The target is the bacterial enzyme 5-dehydro-4-deoxy-D-glucuronate isomerase.

Target sequence: MSPADVAPVTLGDNLTSNRRTINKYFVPDVLETCQLSMGLTELAPGNLWNTMPCHTHERRMEVYLYFNMEEDSCVFHMMGQPQETRHIVMRNEQAVISPSWSIHSGVGTKAYTFIWGMVGENQVFDDMDHVAVQDLR

Starting binder sequence: GFTEEEYVEEFAEAMQQSAEVFREQLKKGRTEETLRKARRESVEILLGMLERLGIELVYFYYNFN

Modelled complex:
Amino acid sequence: MSPADVAPVTLGDNLTSNRRTINKYFVPDVLETCQLSMGLTELAPGNLWNTMPCHTHERRMEVYLYFNMEEDSCVFHMMGQPQETRHIVMRNEQAVISPSWSIHSGVGTKAYTFIWGMVGENQVFDDMDHVAVQDLR
Amino acid sequence: GFTEEEYVEEFAEAMQQSAEVFREQLKKGRTEETLRKARRESVEILLGMLERLGIELVYFYYNFN
Repeated sequence: MSPADVAPVTLGDNLTSNRRTINKYFVPDVLETCQLSMGLTELAPGNLWNTMPCHTHERRMEVYLYFNMEEDSCVFHMMGQPQETRHIVMRNEQAVISPSWSIHSGVGTKAYTFIWGMVGENQVFDDMDHVAVQDLR
Repeated sequence: GFTEEEYVEEFAEAMQQSAEVFREQLKKGRTEETLRKARRESVEILLGMLERLGIELVYFYYNFN
């Protein structure tokens, strides 16, 4: 676990339904040739979206673990190519591992919490390709 | 079940192990083969972590096809 004194950061807005608190964790200086990042995100009540606008990573795989979800709720975890999107239905205490070429985004029927991790050969956290909402198919 | 802290701890350990796999493979060269092997080995590490936590992995592959 990163020894970070990283304070939680609240981002997003109710108007875009993505207000959330992010706790970022990572292991500093362990892997100079590989990027490792990890965090935990809590959606604020009434907020449903994670990772919108969505993105793809060139060389990083991602893992998501969803939890703190009511039994009658789900998250539609968006995957696939930006122009041929698919989704899987995620329930409490379920995980998904996404390949680097897939879009990464999700929308819940209610607020939720998830842990996310990325690992691959990329050198910087912001090494991602954003996909505009109007370009999704 | 497990607490949030236990999820974070197990997840972090698995992520660290996965990163070390990438490091080891990249020492052999940055090729499609070494990257594919690193991803495959990393997935195996993550699957072991999920099994230890009792977390169900939703099969990505089936839901795309």

All structures and binding outcomes described here are computed predictions, and none has been measured.

## F22K and L53F

The first mutant combines F22K in helix 1 with L53F in helix 2 and is expected to be a much weaker binder. Binder F22 originally rests against target C34, V119 and G120, while L53 only grazes target L65. The mutant cannot be placed reliably on the target. Burying a charged lysine is a plausible cause, although this pair cannot separate the two effects. The starting design remains the parent sequence.

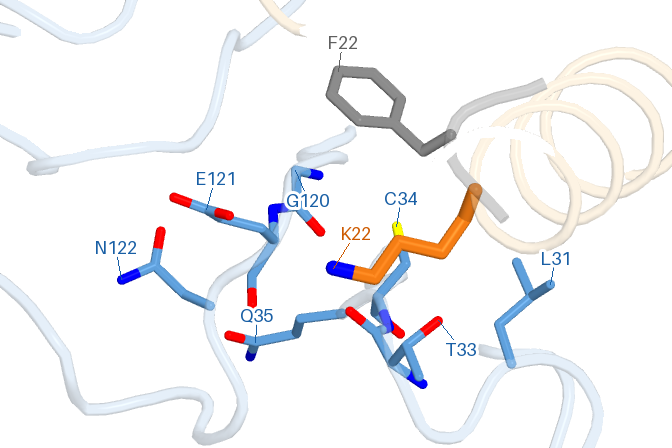
F22K overlaid on the parent's pose near target C34, G120 and E121, with the old side chain gray, the new one orange and target residues blue. The close-ups each come from a single predicted structure, whose polar contacts are dashed; the text goes by what most predictions agree on, which may be fewer bonds.

## S18A and N63D

Pairing S18A in helix 1 with N63D in the C-terminal tail leaves the score about level. Alanine meets target V119 as serine does, suggesting that the hydroxyl is dispensable, and position 63 has no lasting contact in either form. Neither mutation is kept.

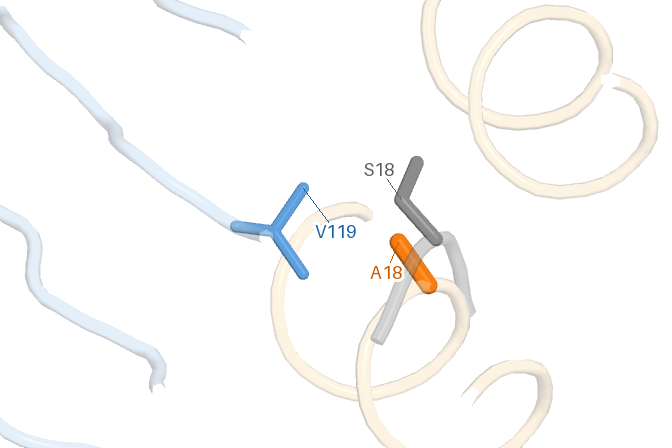
S18A beside target V119.

## E56R

E56R, in the tail, is predicted to leave the stability of the complex about the same. The side-chain hydrogen bond to target Q94 disappears, but the backbone bond to target A95 survives. The tolerated charge reversal suggests that the backbone matters more here. E56 stays.

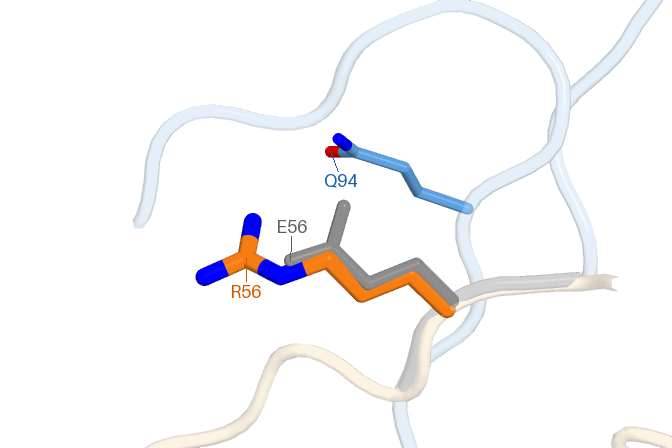
E56R next to target Q94.

## F11M

The helix 1 mutation F11M is predicted to destabilize the complex and is dropped. Phenylalanine nestles among target M38, V63, L65, I115, W116 and G117. Methionine keeps M38 and I115 but trades the rest for target Y25 and L40, and the binder shifts. A broad, rigid ring probably fills this hydrophobic patch better than a flexible chain.

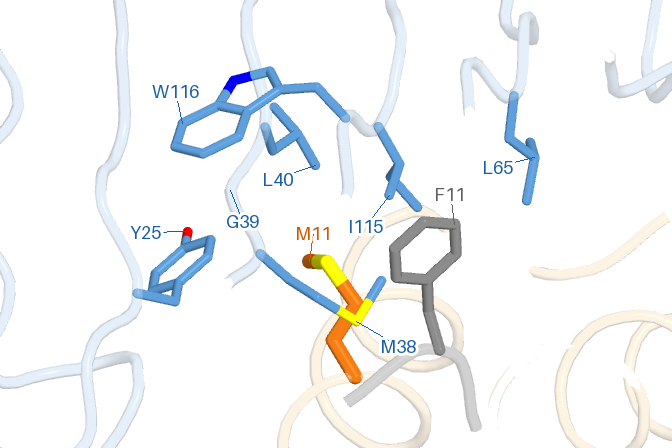
F11M among target Y25, M38, L40, L65, I115 and W116.

## N63D

With N63D alone, the design is expected to bind about as well as the parent sequence, which is retained. Asparagine has no consistent partner and aspartate merely brushes target W101, so this tail position appears peripheral.

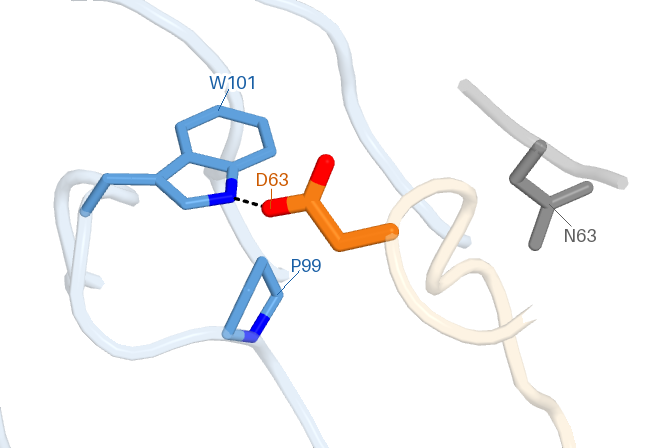
N63D near target P99 and W101, with the parent overlaid on the mutant's pose.

## E20D and E56Y

A mutant carrying E20D in helix 1 and E56Y in the tail is inferior by the score and is discarded. Position 20 makes no sustained contact before or after. Tyrosine lies against target Q94 instead of hydrogen bonding to it and keeps the backbone bond to target A95. E56R loses the same side-chain bond harmlessly, so that loss is a poor explanation. Aspartate's low helix propensity or tyrosine's bulk could be responsible.

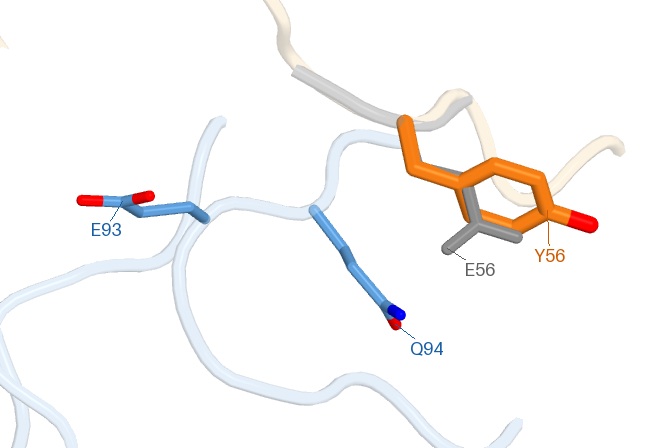
E56Y alongside target E93 and Q94.

## L46F and L50I

Together, L46F and L50I in helix 2 make little difference to predicted stability. Binder position 46 keeps target V63 and exchanges I97 for M61 and V119, while position 50 still meets target A95. This surface seems to accept different hydrophobic shapes. The parent sequence keeps both leucines.

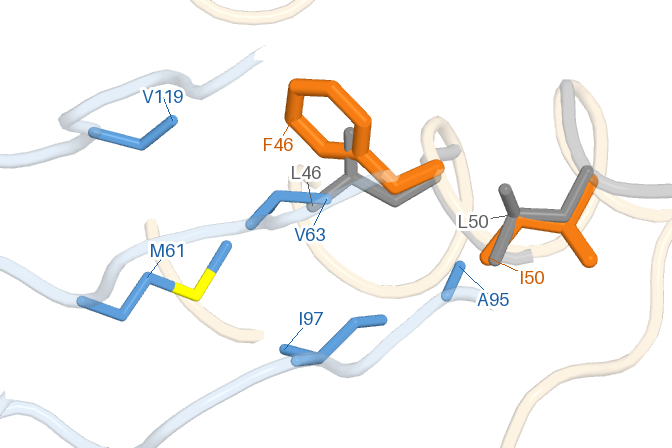
L46F and L50I with target M61, V63, A95, I97 and V119.

## Y7R and R23M

Y7R and R23M, both in helix 1, are expected to give a weaker binder and are not adopted. Arginine 7 still contacts target F67 and replaces tyrosine's hydrogen bond to target E93 with a salt bridge. Methionine 23 gives up target L31 and only skims T33 and C34. Either mutation could be at fault; the new salt bridge does not rescue the pair.

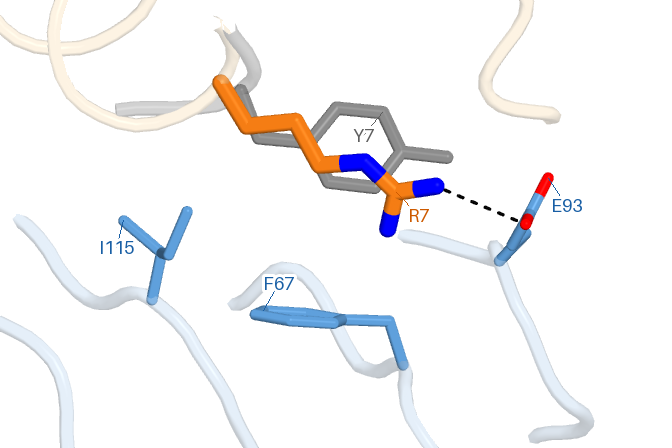
Y7R near target F67, E93 and I115.

## Y7M and F22L

Introducing Y7M and F22L into helix 1 is predicted to destabilize the complex. Methionine retains target F67 but loses the hydrogen bond to E93, and leucine retains target C34 and G120 but no longer reaches V119. Removing either aromatic ring might explain the result, and both stay in the parent sequence.

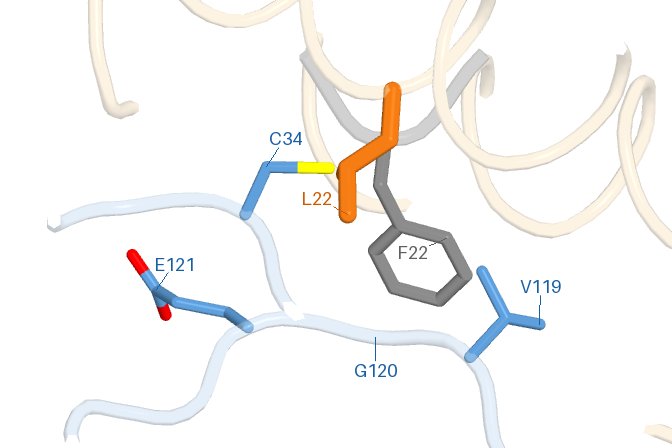
F22L with target C34, V119, G120 and E121.

## L26I

L26I, late in helix 1, is roughly equivalent by the score and is not carried forward. Both isomers lean on target T33, so the position of the branch seems unimportant.

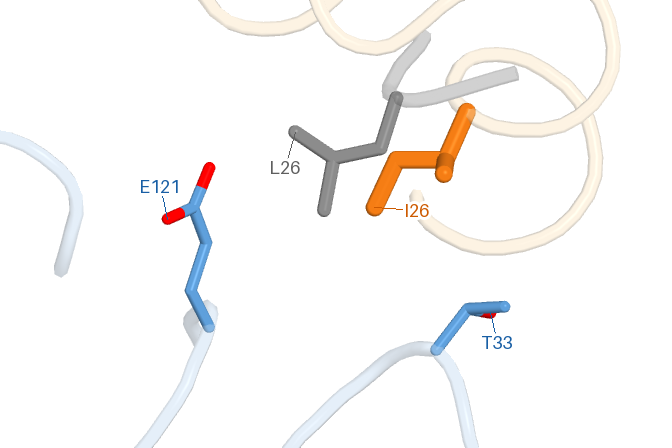
L26I near target T33 and E121.

## L53F

On its own, L53F in helix 2 is inferior by the score and is rejected. Leucine's faint contact with target L65 vanishes, which seems too little to explain the outcome; the ring may also fit poorly within the binder. The larger decline of the first mutant suggests that F22K adds harm of its own.

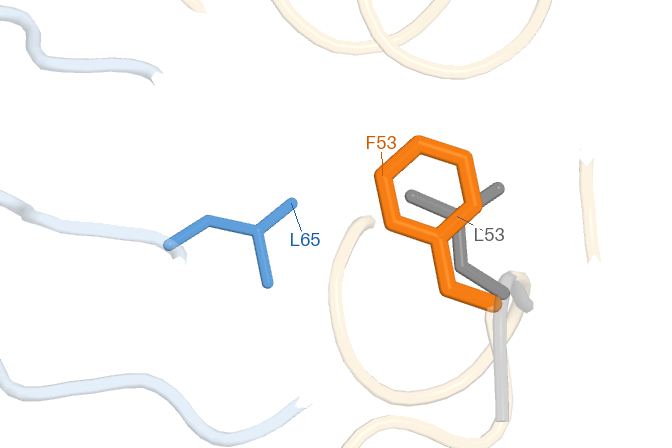
L53F and target L65.

## M15G

M15G, midway along helix 1, is predicted to destabilize the complex severely. Methionine spans target L36, G117, M118 and V119, whereas glycine hardly reaches L36. Binder A19 also loses that leucine. The mutation probably leaves a cavity and loosens the helix. M15 is retained.

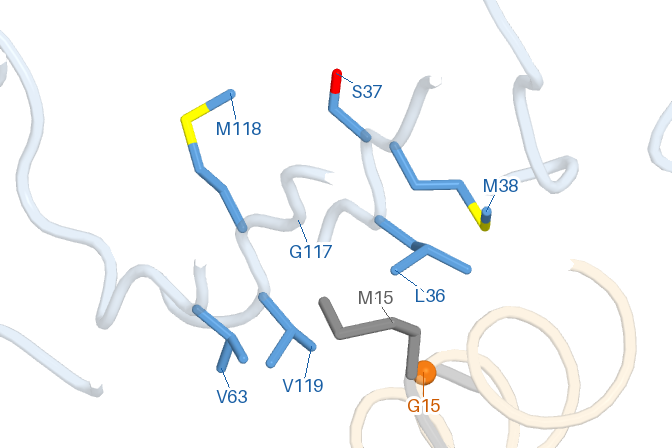
M15G among target L36, M38, G117, M118 and V119.

## F22V and L57F

With F22V in helix 1 and L57F in the tail, the design is expected to be a weaker binder and is set aside. Valine keeps target C34 but loses V119 and G120, while position 57 holds on to target V96 and I97. The smaller residue at 22 is the likelier cause, echoing the F22L mutant, though neither isolates that position.

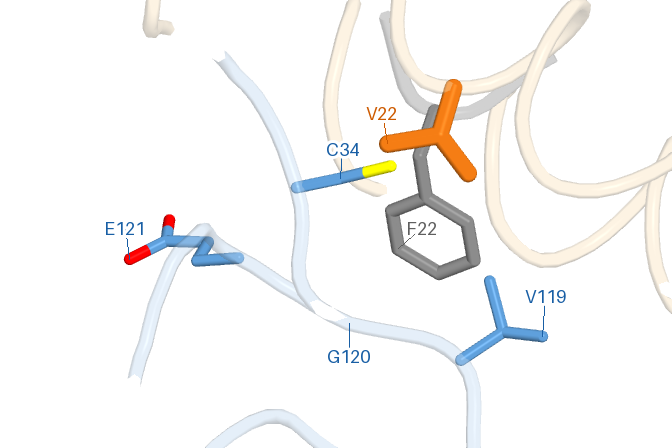
F22V with target C34, V119, G120 and E121.

## L57P and V58R

The tail mutations L57P and V58R together score about the same as the parent sequence, which stands. Proline loses target V96 and I97 and just grazes A95. Arginine preserves valine's contacts with target M90, Q94 and A95, reaches I88, and adds hydrogen bonds to Q94 and the V89 backbone. The gains and losses may cancel.

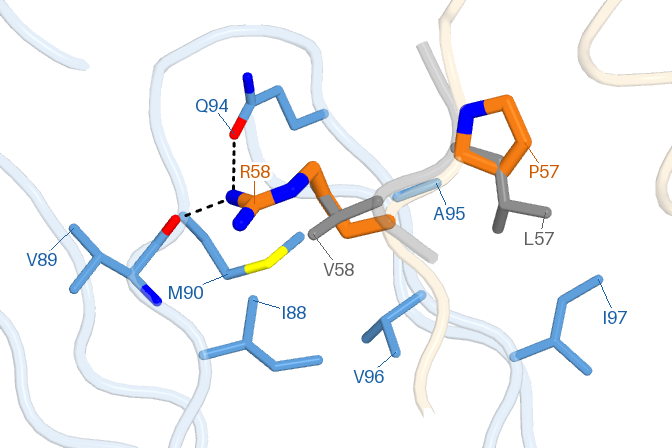
V58R and L57P near target I88 to M90 and Q94 to I97.

## A19Y

A19Y in helix 1 is predicted to stabilize the complex. Alanine contacts only target L36, while tyrosine also covers target M1, C34 and Q35. Nearby, binder Q16 gains a hydrogen bond to the backbone of target M1. The ring probably fills space that a methyl group leaves empty. This mutant becomes the parent sequence.

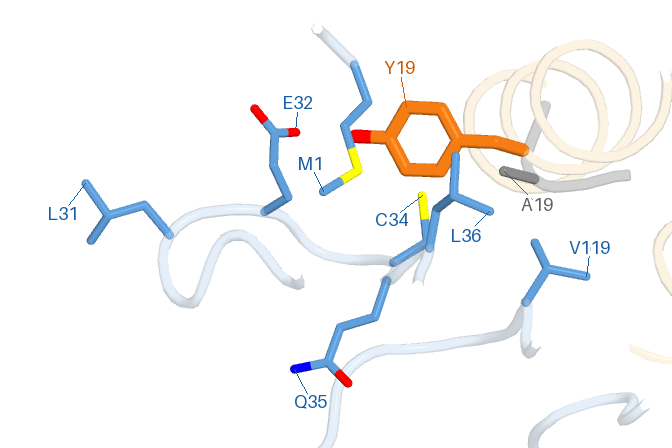
A19Y among target M1, C34, Q35 and L36.

## S42W and V58E

Adding S42W in helix 2 and V58E in the tail gives a mutant that is far inferior by the score. Serine scarcely meets target M61, whereas tryptophan presses against M61, E62 and V119. Glutamate loses target I88, gains a hydrogen bond to Q94 and keeps the backbone bond to A95. Crowding by tryptophan or a negative charge beside target M90 could account for the drop. Neither mutation is kept.

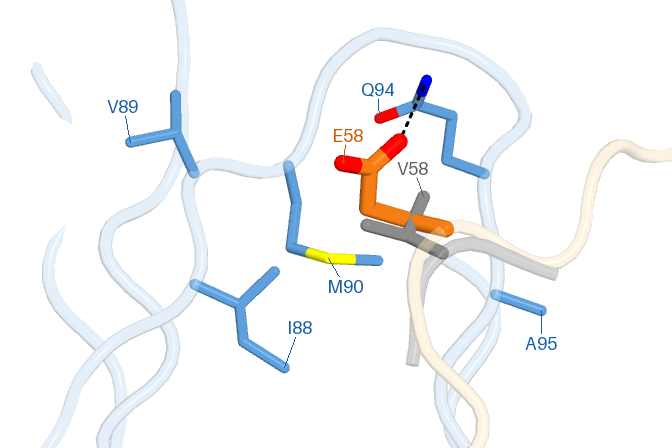
V58E near target I88, M90, Q94 and A95.

## I55V and F60M

The mutant with I55V and F60M in the tail is expected to be a stronger binder, and it replaces the parent sequence. Position 55 still contacts target L65, E93, Q94 and A95, and position 60 still meets target I97. Elsewhere, binder L46 regains target I97 and binder Y62 gains target P99. Slimmer side chains may let the tail settle better, but neither mutation can be credited alone.

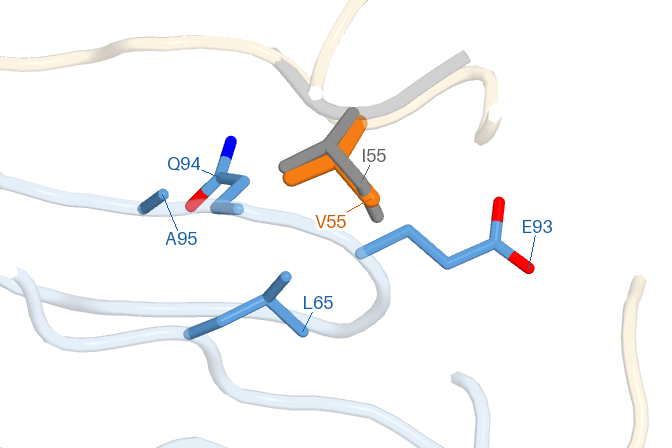
I55V with target L65, E93, Q94 and A95.

## E4R

E4R, early in helix 1, has little effect on predicted binding and is not adopted. Arginine lies against target L40 and F67 as glutamate does, and adds a salt bridge to target E42. That ion pair may gain little over interactions with water.

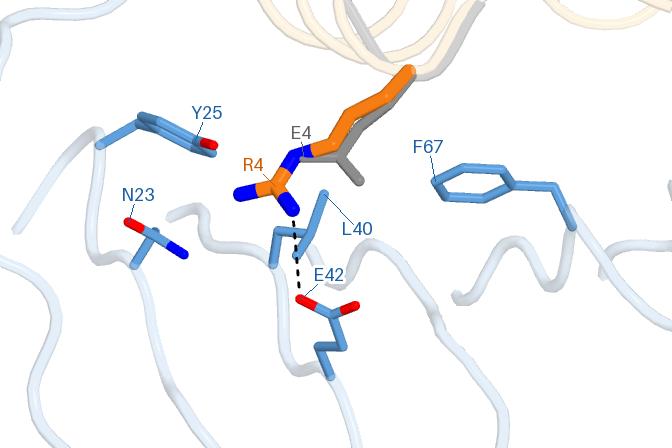
E4R beside target L40, E42 and F67.

## L35M and L53Q

Combining L35M and L53Q in helix 2 is predicted to destabilize the complex, so the parent sequence is unchanged. Position 35 switches from target R59 to E121, while position 53 remains in marginal contact with target L65. These contacts offer no clear explanation. Given L53F, leucine 53 may support the binder's own fold, though L35M could also contribute.

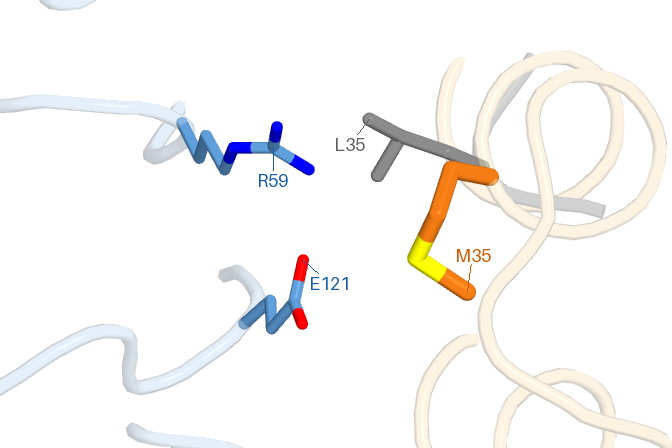
L35M near target R59 and E121.

## Resulting design

The best design carries A19Y, I55V and F60M. It is superior to the starting design by the score, and its interface is predicted with confidence.

Final sequence: GFTEEEYVEEFAEAMQQSYEVFREQLKKGRTEETLRKARRESVEILLGMLERLGVELVYMYYNFN

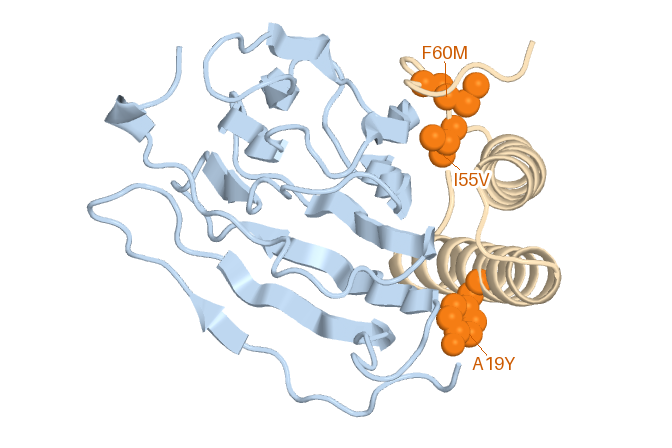
The final complex, with the target pale blue, the binder pale orange and the A19Y, I55V and F60M side chains as orange spheres.

## What the target wants

The predictions favor a helix that lays large hydrophobic side chains across the target's strands. Single mutations support an aromatic ring at binder position 11, against target M38, V63 and I115; a long nonpolar chain at 15, against target L36 and V119; and tyrosine at 19, over target C34 to L36. Paired mutations also point to phenylalanine at 22 and, less firmly, tyrosine at 7. On helix 2, positions 46 and 50 tolerate other hydrophobic shapes, while 53 does best as leucine.

The binder's tail pairs backbone to backbone with the target strand from E93 to I97, and the predictions favor V55 and M60 together along it. They disfavor shrinking the hydrophobic anchors of helix 1, placing lysine at 22, and combining tryptophan at 42 with glutamate at 58. None of the mutants that add a salt bridge improves predicted binding, so close nonpolar fit appears to be the better route on this surface.